# A minibinder against a Bradyrhizobium ArsR family regulator

The target was a DNA-binding transcriptional ArsR family regulator from Bradyrhizobium.

Target sequence: MVDTDIFKALADPTRRKVFEKLAGGSLNASALRDGLEISQPAMSQHLAVLRAAGLVREQRQGRFVNYEVDPDGIASIGTWLARYRAYWPKRIEALSDLLKDMDQ

Starting binder sequence: SFPLLFLKFQIKMMTVADEVETLPNDDDSLQAIKDKLEDLVDYMKNYIAALKAAGESQDEIDLGKESKEFPKKLRDVIRDILESRRRR

The two are predicted to dock like this:
Amino acid sequence: MVDTDIFKALADPTRRKVFEKLAGGSLNASALRDGLEISQPAMSQHLAVLRAAGLVREQRQGRFVNYEVDPDGIASIGTWLARYRAYWPKRIEALSDLLKDMDQ
Amino acid sequence: SFPLLFLKFQIKMMTVADEVETLPNDDDSLQAIKDKLEDLVDYMKNYIAALKAAGESQDEIDLGKESKEFPKKLRDVIRDILESRRRR
Repeated sequence: MVDTDIFKALADPTRRKVFEKLAGGSLNASALRDGLEISQPAMSQHLAVLRAAGLVREQRQGRFVNYEVDPDGIASIGTWLARYRAYWPKRIEALSDLLKDMDQ
Repeated sequence: SFPLLFLKFQIKMMTVADEVETLPNDDDSLQAIKDKLEDLVDYMKNYIAALKAAGESQDEIDLGKESKEFPKKLRDVIRDILESRRRR
């Protein structure tokens, strides 16, 4: 996890949508693109980032590739507690300041 | 599973945080974000209750409680802004 950060992998809103689709069940890349206006190479790149973070895995069945949530990566999220606790306090402080500064 | 439910919270919270960064400065936009943050507070209340009912560790329960405070803080900031604007 030191070099692969779940928070960095999920910082992209498209990657969050891809992950949420897969949380609903296994899909191939074409089905994942449905409702997302992105190219096939862009989808392949998003899936590669999610795989590198341990969030999704692929299953090959001959020529067909399906993607699914990686249960091992999901089960290990608890071992990353220190990184979670380092991420949100700073983000919330920055967002709170932004809200207060926009208020006139 | 509990790990997946927790990750779903993280994903939802990251999405709302992005929306706050680009939030239009009007009361309807502030109210919409406040409602989403309230839903996330409720999500974590239910998640913590489910952890307790399942007999999960105190460390997991405490992490859930800490995580609930993040949407709660932003909700409270927005609520204070909206209340201040209504007094004018």

All structures, and all judgments of whether a substitution strengthened, weakened or preserved binding, were computed rather than measured.

## Helices 1 and 3 against the target's nonpolar side chains

The first mutant of the starting binder combined Glu21Ala and Leu74Ser. Glu21, in helix 1, had formed a salt bridge with target Arg91 and touched Leu95; Leu74, in helix 3, had rested against target Ile92 and Leu95. The pair likely disfavored complex formation, so the starting binder remained the parent. Ala21 only grazed target Leu98, and Ser74 scarcely reached target Leu95 and Leu99. A small polar serine probably covered this greasy surface poorly.

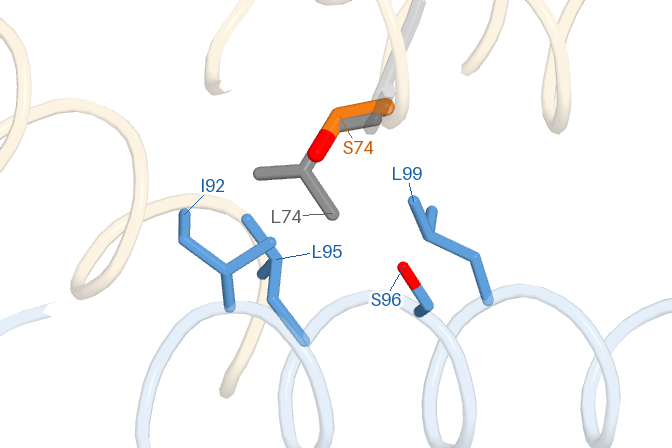
Leu74Ser near target Ile92, Leu95 and Leu99, with the old side chain gray, the new one orange and target residues blue. Each close-up shows one of several predicted models, with close polar atoms joined by dashes; a bond that most other predictions lack is treated as absent in the text.

Leu7Ala and Leu74Asp replaced the leucine touching target Phe19 and the one touching target Ile92 and Leu95. On this prediction, they would make binding far weaker. No reliable bound structure emerged. Burying a carboxylate is costly, and shortening the other leucine may have added to the penalty.

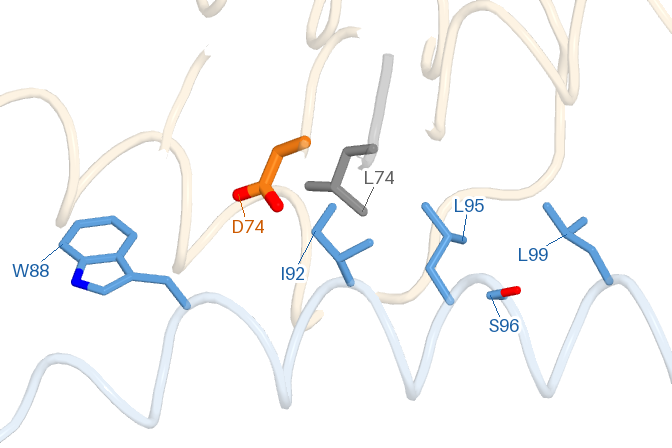
Leu74Asp beside target Ile92, Leu95 and Leu99.

Leu4Lys and Leu7Phe changed neighboring helix 1 leucines that both met target Phe19. If tested, this mutant should come out behind the parent. Phe7 reached target Ile6, Phe19, Leu55, Ile74 and Trp80, whereas Lys4 merely brushed target Ala23 and Ile74. Lost packing at position 4 may have outweighed the ring's wider reach, or the ring itself may have fitted badly.

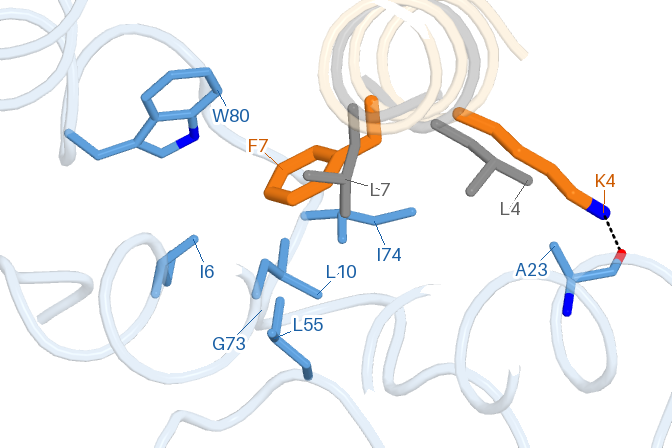
Leu7Phe and Leu4Lys among target Ile6, Ala23, Leu55, Ile74 and Trp80.

Ala17Glu altered a residue lying against target Trp88, while Leu74Gly removed the side chain facing target Ile92 and Leu95. The mutant was predicted to be a worse binder than the parent. Glu17 gained a salt bridge to target Arg91, but Gly74 hardly met target Leu95 and Leu99. The ion pair apparently could not offset glycine's poor packing and low helix propensity.

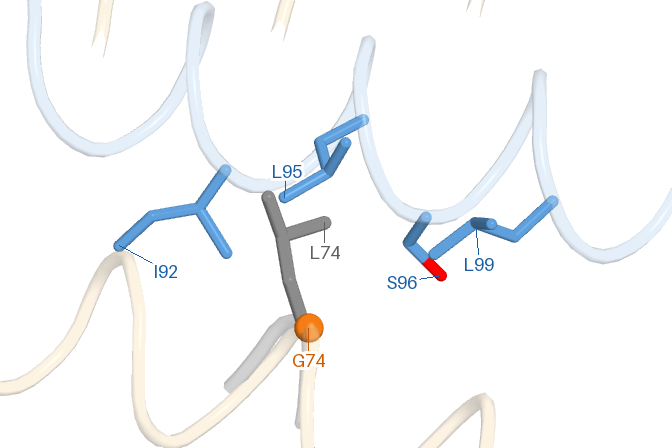
Leu74Gly opposite target Ile92, Leu95 and Leu99.

## The loop after helix 1 and the face of helix 3

Leu23Phe enlarged a loop residue that had skimmed target Leu99 and Met102, and Glu66Gln neutralized the salt-bridge partner of target Arg85. The result was a predicted hit comparable to the parent, which was retained. Phe23 settled against target Leu98, Gln66 had no lasting contact, and binder Asn25 lost its hydrogen bond to the backbone of target Met102. Gains and losses may have cancelled.

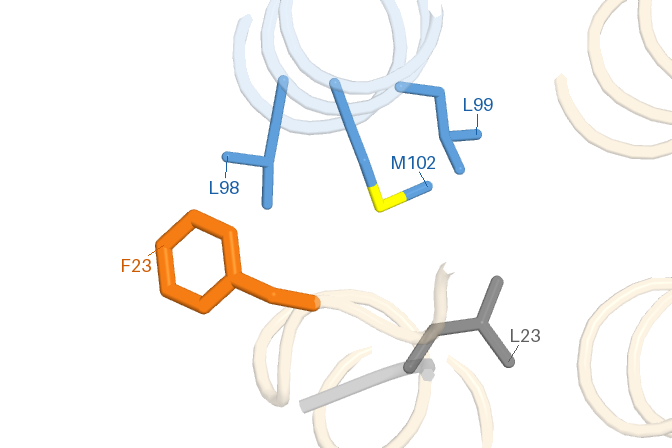
Leu23Phe near target Leu98, Leu99 and Met102.

Pro3Asp, Gln10Ile, Pro24Glu and Lys73His came together. Pro3 had touched target Ile74 and Ala75, Gln10 had met target Tyr84 and hydrogen-bonded to Trp88, Pro24 had grazed target Met102, and Lys73 had lain on target Ile92. The modelled hold was neither firmer nor looser than the parent's, and the set was not kept. Asp3 retained target Ile74, Ile10 met target Trp80 and Tyr84, Glu24 found no stable partner, and His73 added a hydrogen bond to target Ser96. These exchanges seemed roughly even.

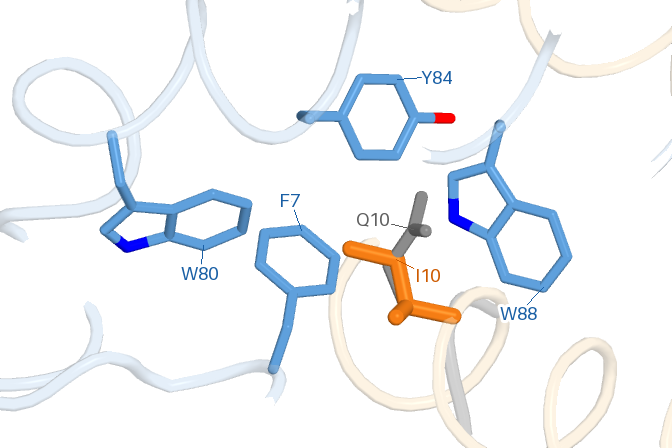
Gln10Ile among target Phe7, Trp80, Tyr84 and Trp88.

Phe70Tyr and Ile81Val both lay in helix 3. Phe70 had contacted target Tyr84, Trp88, Pro89 and Ile92, and Ile81 had contacted target Leu99 and Asp103. Together they likely favored complex formation, and this mutant became the parent. Tyr70 kept the old partners except target Tyr84, while Val81 kept only target Asp103. The contacts did not explain the gain.

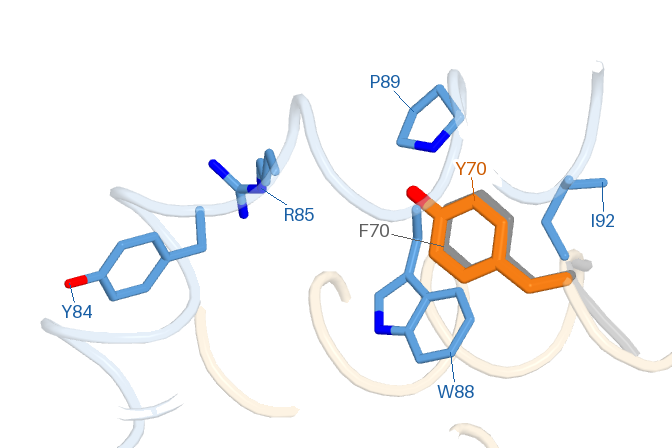
Phe70Tyr beside target Tyr84, Trp88, Pro89 and Ile92.

## Charged contacts and the surroundings of target Trp88

Asp18Ala and Glu21Lys replaced acidic residues of helix 1. Asp18 had paired with target Arg16 and Arg91, and Glu21 with target Arg91 while touching Leu95. On this prediction, the substitutions would weaken binding. Ala18 barely reached target Arg16, and Lys21 kept only target Leu95. The arginines had lost their acidic partners, and a nearby lysine may also have repelled them.

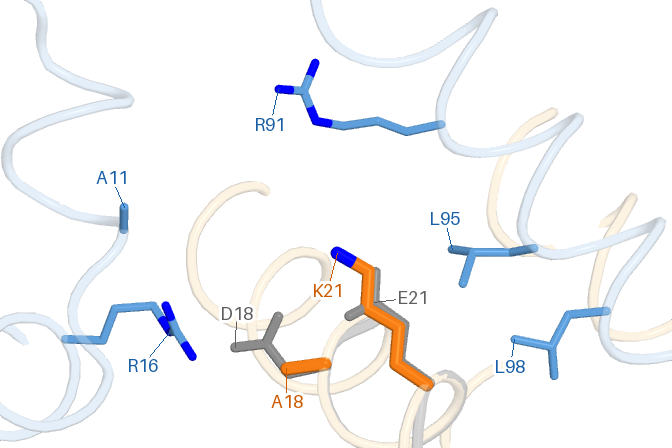
Glu21Lys and Asp18Ala near target Arg16, Arg91 and Leu95.

The next mutant carried Leu7Ile, Gln10Arg, Lys12Arg and Arg88Phe. In the parent, Leu7 touched target Phe19, Gln10 hydrogen-bonded to target Trp88, and Lys12 and Arg88 formed salt bridges with target Glu20 and Asp103, respectively. In a test, it would be expected to fall far behind the parent. It could not be placed on the target with confidence. One possible cause was the charge of Arg10 in largely aromatic surroundings.

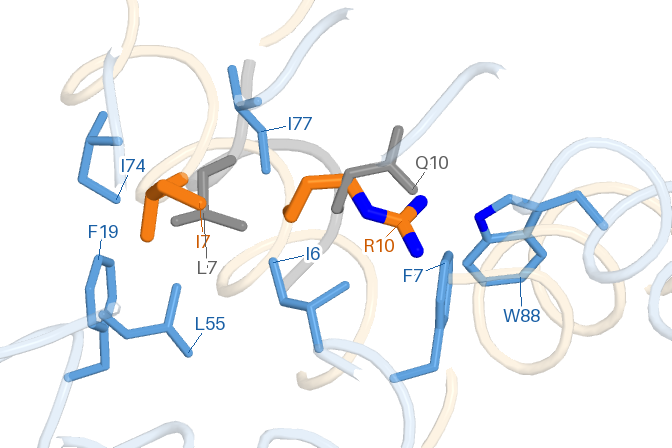
Leu7Ile and Gln10Arg, superimposed on the parent's pose, near target Phe7, Phe19 and Trp88.

Pro3Val changed a residue touching target Ile74, Ala75 and Ile77, and Leu74Val shortened the one on target Ile92 and Leu95. The mutant was computed to be as good a binder as the parent, which stayed. Val3 kept target Ile74 and Ile77, and Val74 kept target Ile92. Valine presumably preserved enough nonpolar surface at binder position 74, unlike serine, aspartate or glycine.

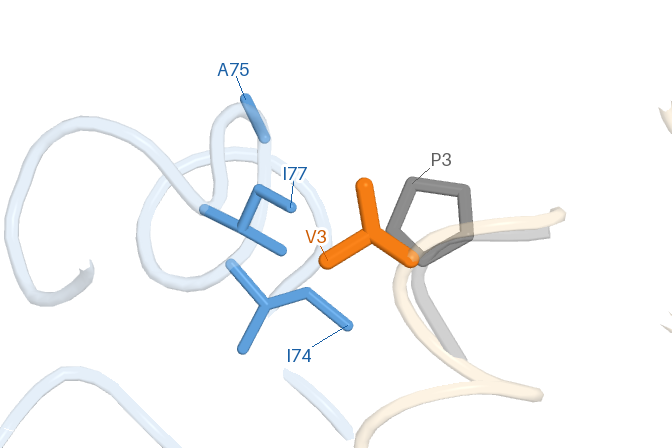
Pro3Val beside target Ile74, Ala75 and Ile77.

Gln10Ile, Ile11Val, Leu23Val and Ser67Phe were then combined. Gln10 had hydrogen-bonded to target Trp88, Ile11 had met target Leu10, Arg16, Phe19 and Glu20, Leu23 had touched target Met102, and Ser67 had lacked a consistent partner. This was a stronger predicted hit than the parent and replaced it. Both valines preserved their predecessors' contacts. Ile10 packed against target Trp80, Leu81 and Trp88, and Phe67 against target Leu81 and Trp88. Covering this hydrophobic patch from both helices plausibly helped, although no single substitution could be credited.

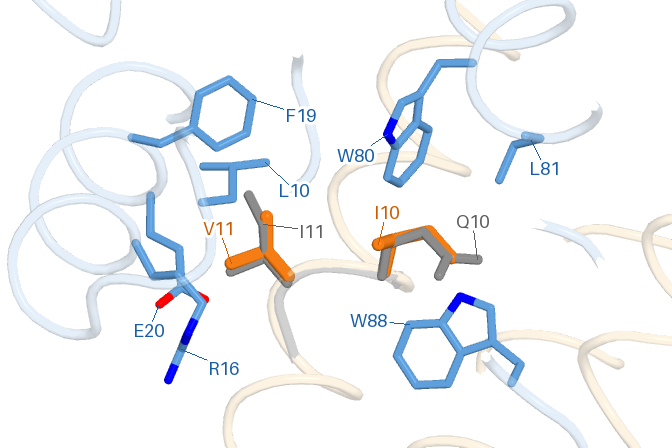
Ile11Val and Gln10Ile with target Leu10, Phe19, Trp80, Leu81 and Trp88.

Met13Arg, Ala17Met, Glu66Met and Arg88Ile followed. Met13 had rested on target Trp88, Ala17 had brushed target Arg91 and Leu95, and Glu66 and Arg88 had paired with target Arg85 and Asp103, respectively. Judged against the parent, the predicted hold was far looser. No trustworthy complex was obtained. Arg13 may have put an unwelcome charge near target Trp88 and Arg91, compounding the removal of salt bridges.

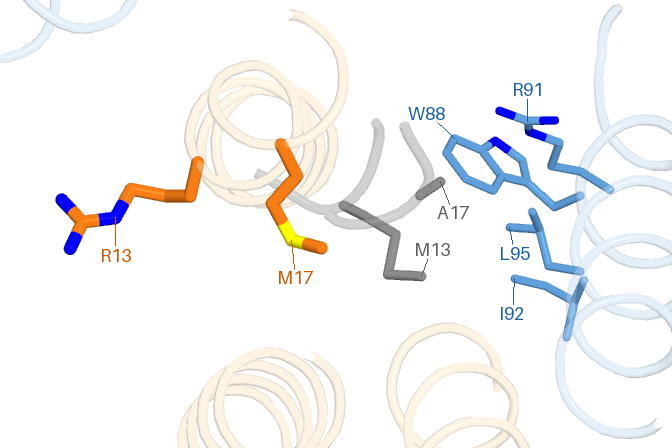
Met13Arg and Ala17Met, superimposed on the parent's pose, near target Trp88, Arg91 and Leu95.

## Helix 1 from target Phe19 to Leu95

Leu4Phe enlarged a residue on target Phe19, and Lys12His replaced the salt-bridge partner of target Glu20. The pair likely disfavored complex formation by a wide margin. Phe4 touched target Phe19, Ala23, Val69 and Ile74, while His12 met target Glu20 through packing and a hydrogen bond. The lost ion pair or an awkwardly bulky ring may have mattered, but the contacts did not account for so large a drop.

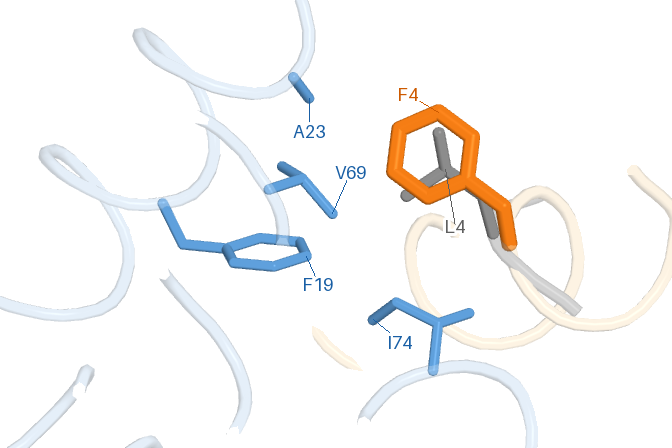
Leu4Phe among target Phe19, Ala23, Val69 and Ile74.

Lys8Leu changed a residue lying on target Ala23, and Ala17Leu one that scarcely reached target Arg91 and Leu95. On this prediction, they would make binding stronger, and the mutant became the parent. Leu8 lay against target Glu20 and Ala23, and Leu17 against target Ile92 and Leu95. Leucine suits a helix, and the pair probably buried more nonpolar surface.

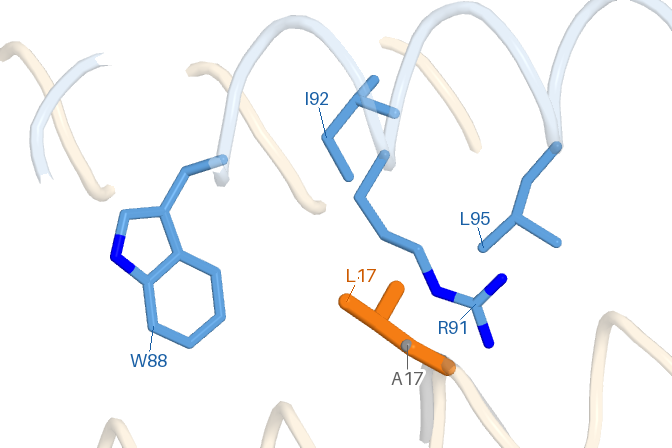
Ala17Leu facing target Trp88, Arg91, Ile92 and Leu95.

Leu4Tyr and Arg88Thr replaced the leucine on target Phe19 and Val69 and the arginine paired with target Asp103. If tested, this mutant should trail the parent. Tyr4 added contacts with target Ala23 and Ile74, including a hydrogen bond to the Ala23 backbone, while Thr88 made no lasting contact. As with phenylalanine, a ring at position 4 may have fitted less comfortably than leucine despite touching more.

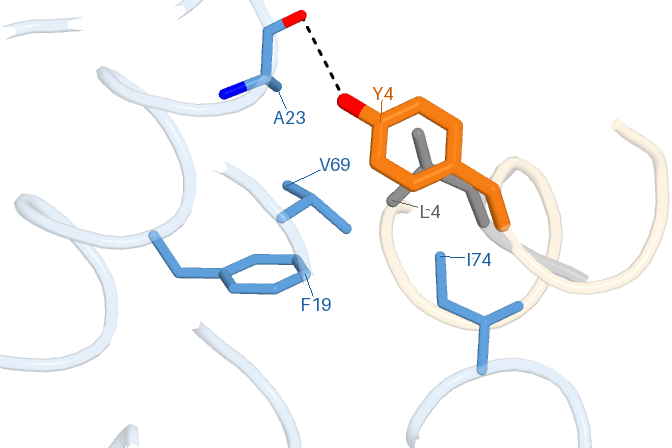
Leu4Tyr among target Phe19, Ala23, Val69 and Ile74.

Glu21Leu removed a charge paired with target Arg91 and lying on Leu95, while Lys73Arg altered a neighbor of target Ile92. The mutant was predicted to bind as well as the parent and was not adopted. Leu21 still touched target Leu95, Arg73 still touched target Ile92, and binder Ser84 gained a hydrogen bond to target Asp103. The Glu21 salt bridge thus appeared replaceable.

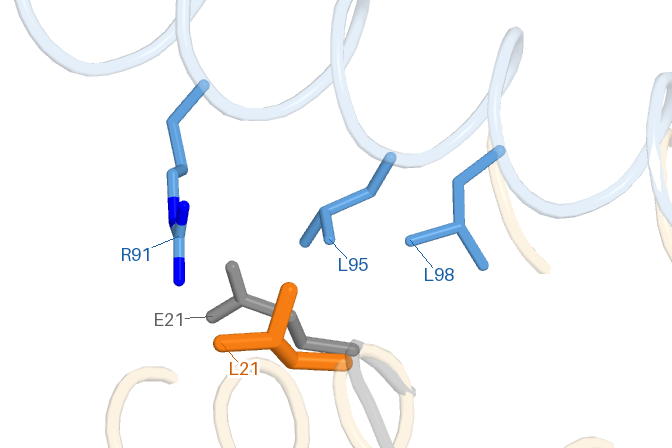
Glu21Leu near target Arg91, Leu95 and Leu98.

Met14Phe was also paired with Lys73Arg. Met14 had nestled among target Phe7, Leu10, Arg16 and Trp88, and Lys73 against target Ile92. This was a weaker predicted hit than the parent. Both positions kept their partners, and Phe14 added target Tyr87. Since the preceding mutant had tolerated Arg73, suspicion fell on the rigid ring, which probably adapted to this pocket less readily than flexible methionine.

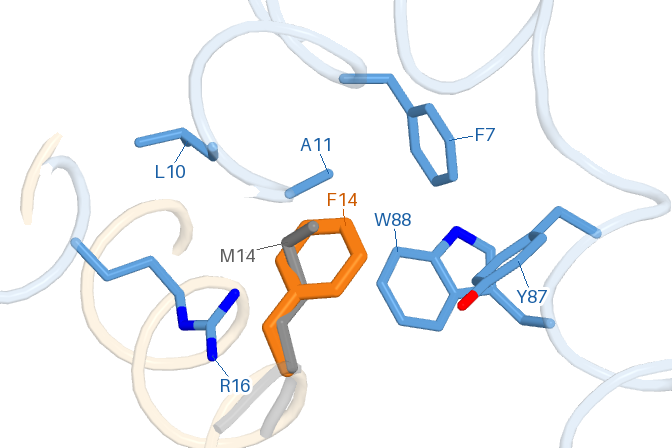
Met14Phe among target Phe7, Leu10, Arg16, Tyr87 and Trp88.

## The edges of the interface

Arg85Lys and Arg88Gly replaced binder arginines that each formed a salt bridge with target Asp103. The computed hold was neither firmer nor looser, and the parent was kept. Neither new residue engaged the target steadily. These ion pairs near the chain ends probably contributed little, as is common where water competes for charges.

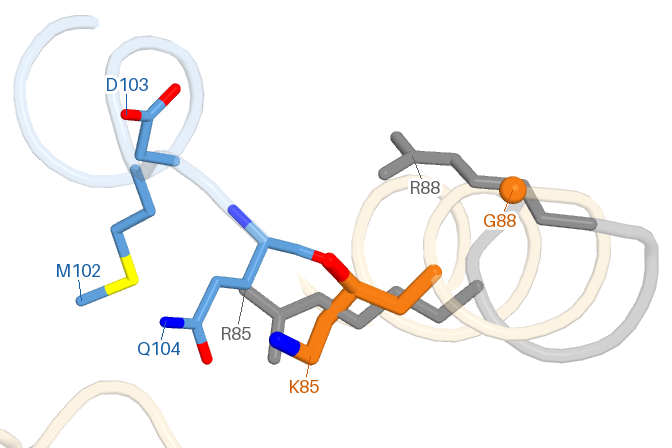
Arg85Lys and Arg88Gly near target Met102, Asp103 and Gln104.

Pro3Asp and Lys73His changed residues resting on target Ile74 and Ile92, respectively. They likely left complex formation unaffected and were not carried forward. Asp3 touched target Ile74 and Ile77, while His73 kept target Ile92 and hydrogen-bonded to Ser96. Both positions again seemed tolerant of different chemistry.

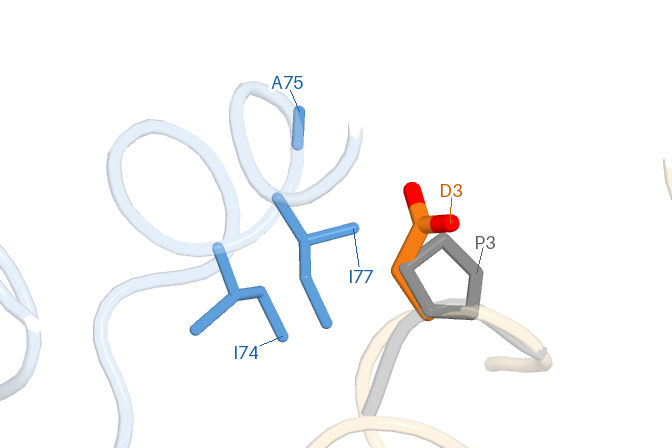
Pro3Asp beside target Ile74, Ala75 and Ile77.

## The whole interface

The best design carried Lys8Leu, Gln10Ile, Ile11Val, Ala17Leu, Leu23Val, Ser67Phe, Phe70Tyr and Ile81Val. It was predicted to bind far better than the starting binder, with a confidently modelled interface.

Final binder sequence: SFPLLFLLFIVKMMTVLDEVETVPNDDDSLQAIKDKLEDLVDYMKNYIAALKAAGESQDEIDLGKEFKEYPKKLRDVIRDVLESRRRR

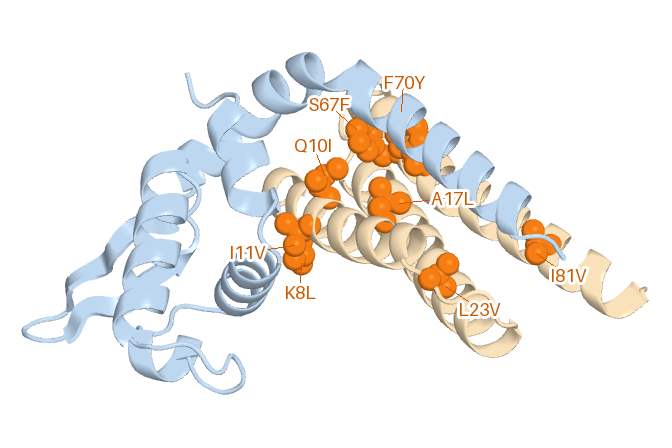
The final complex, with the target pale blue, the binder pale orange and side chains that differ from the start as orange spheres.

The predictions favored a broad hydrophobic face across binder helices 1 and 3. Aliphatic Leu4, Leu7, Leu8 and Val11 covered the region around target Phe19 and Ala23. Binder Ile10, Met13 and Met14, with aromatic Phe67 and Tyr70, surrounded target Trp88, while binder Leu17 and Leu74 shared target Ile92 and Leu95. Among charges, the results supported keeping Asp18 opposite target Arg16 and Arg91, and possibly Lys12 opposite target Glu20. Binder positions 3, 23, 73, 85 and 88 appeared more permissive.

The predictions argued against rings or lysine at binder position 4, phenylalanine at 14, arginine at 10 or 13, replacing Leu7, removing both acids at 18 and 21, and glycine or polar residues at 74. Because every mutant combined substitutions, these assignments remained inferences. Overall, the predictions favored nonpolar side chains sized to their sites over those that simply touched more of the target.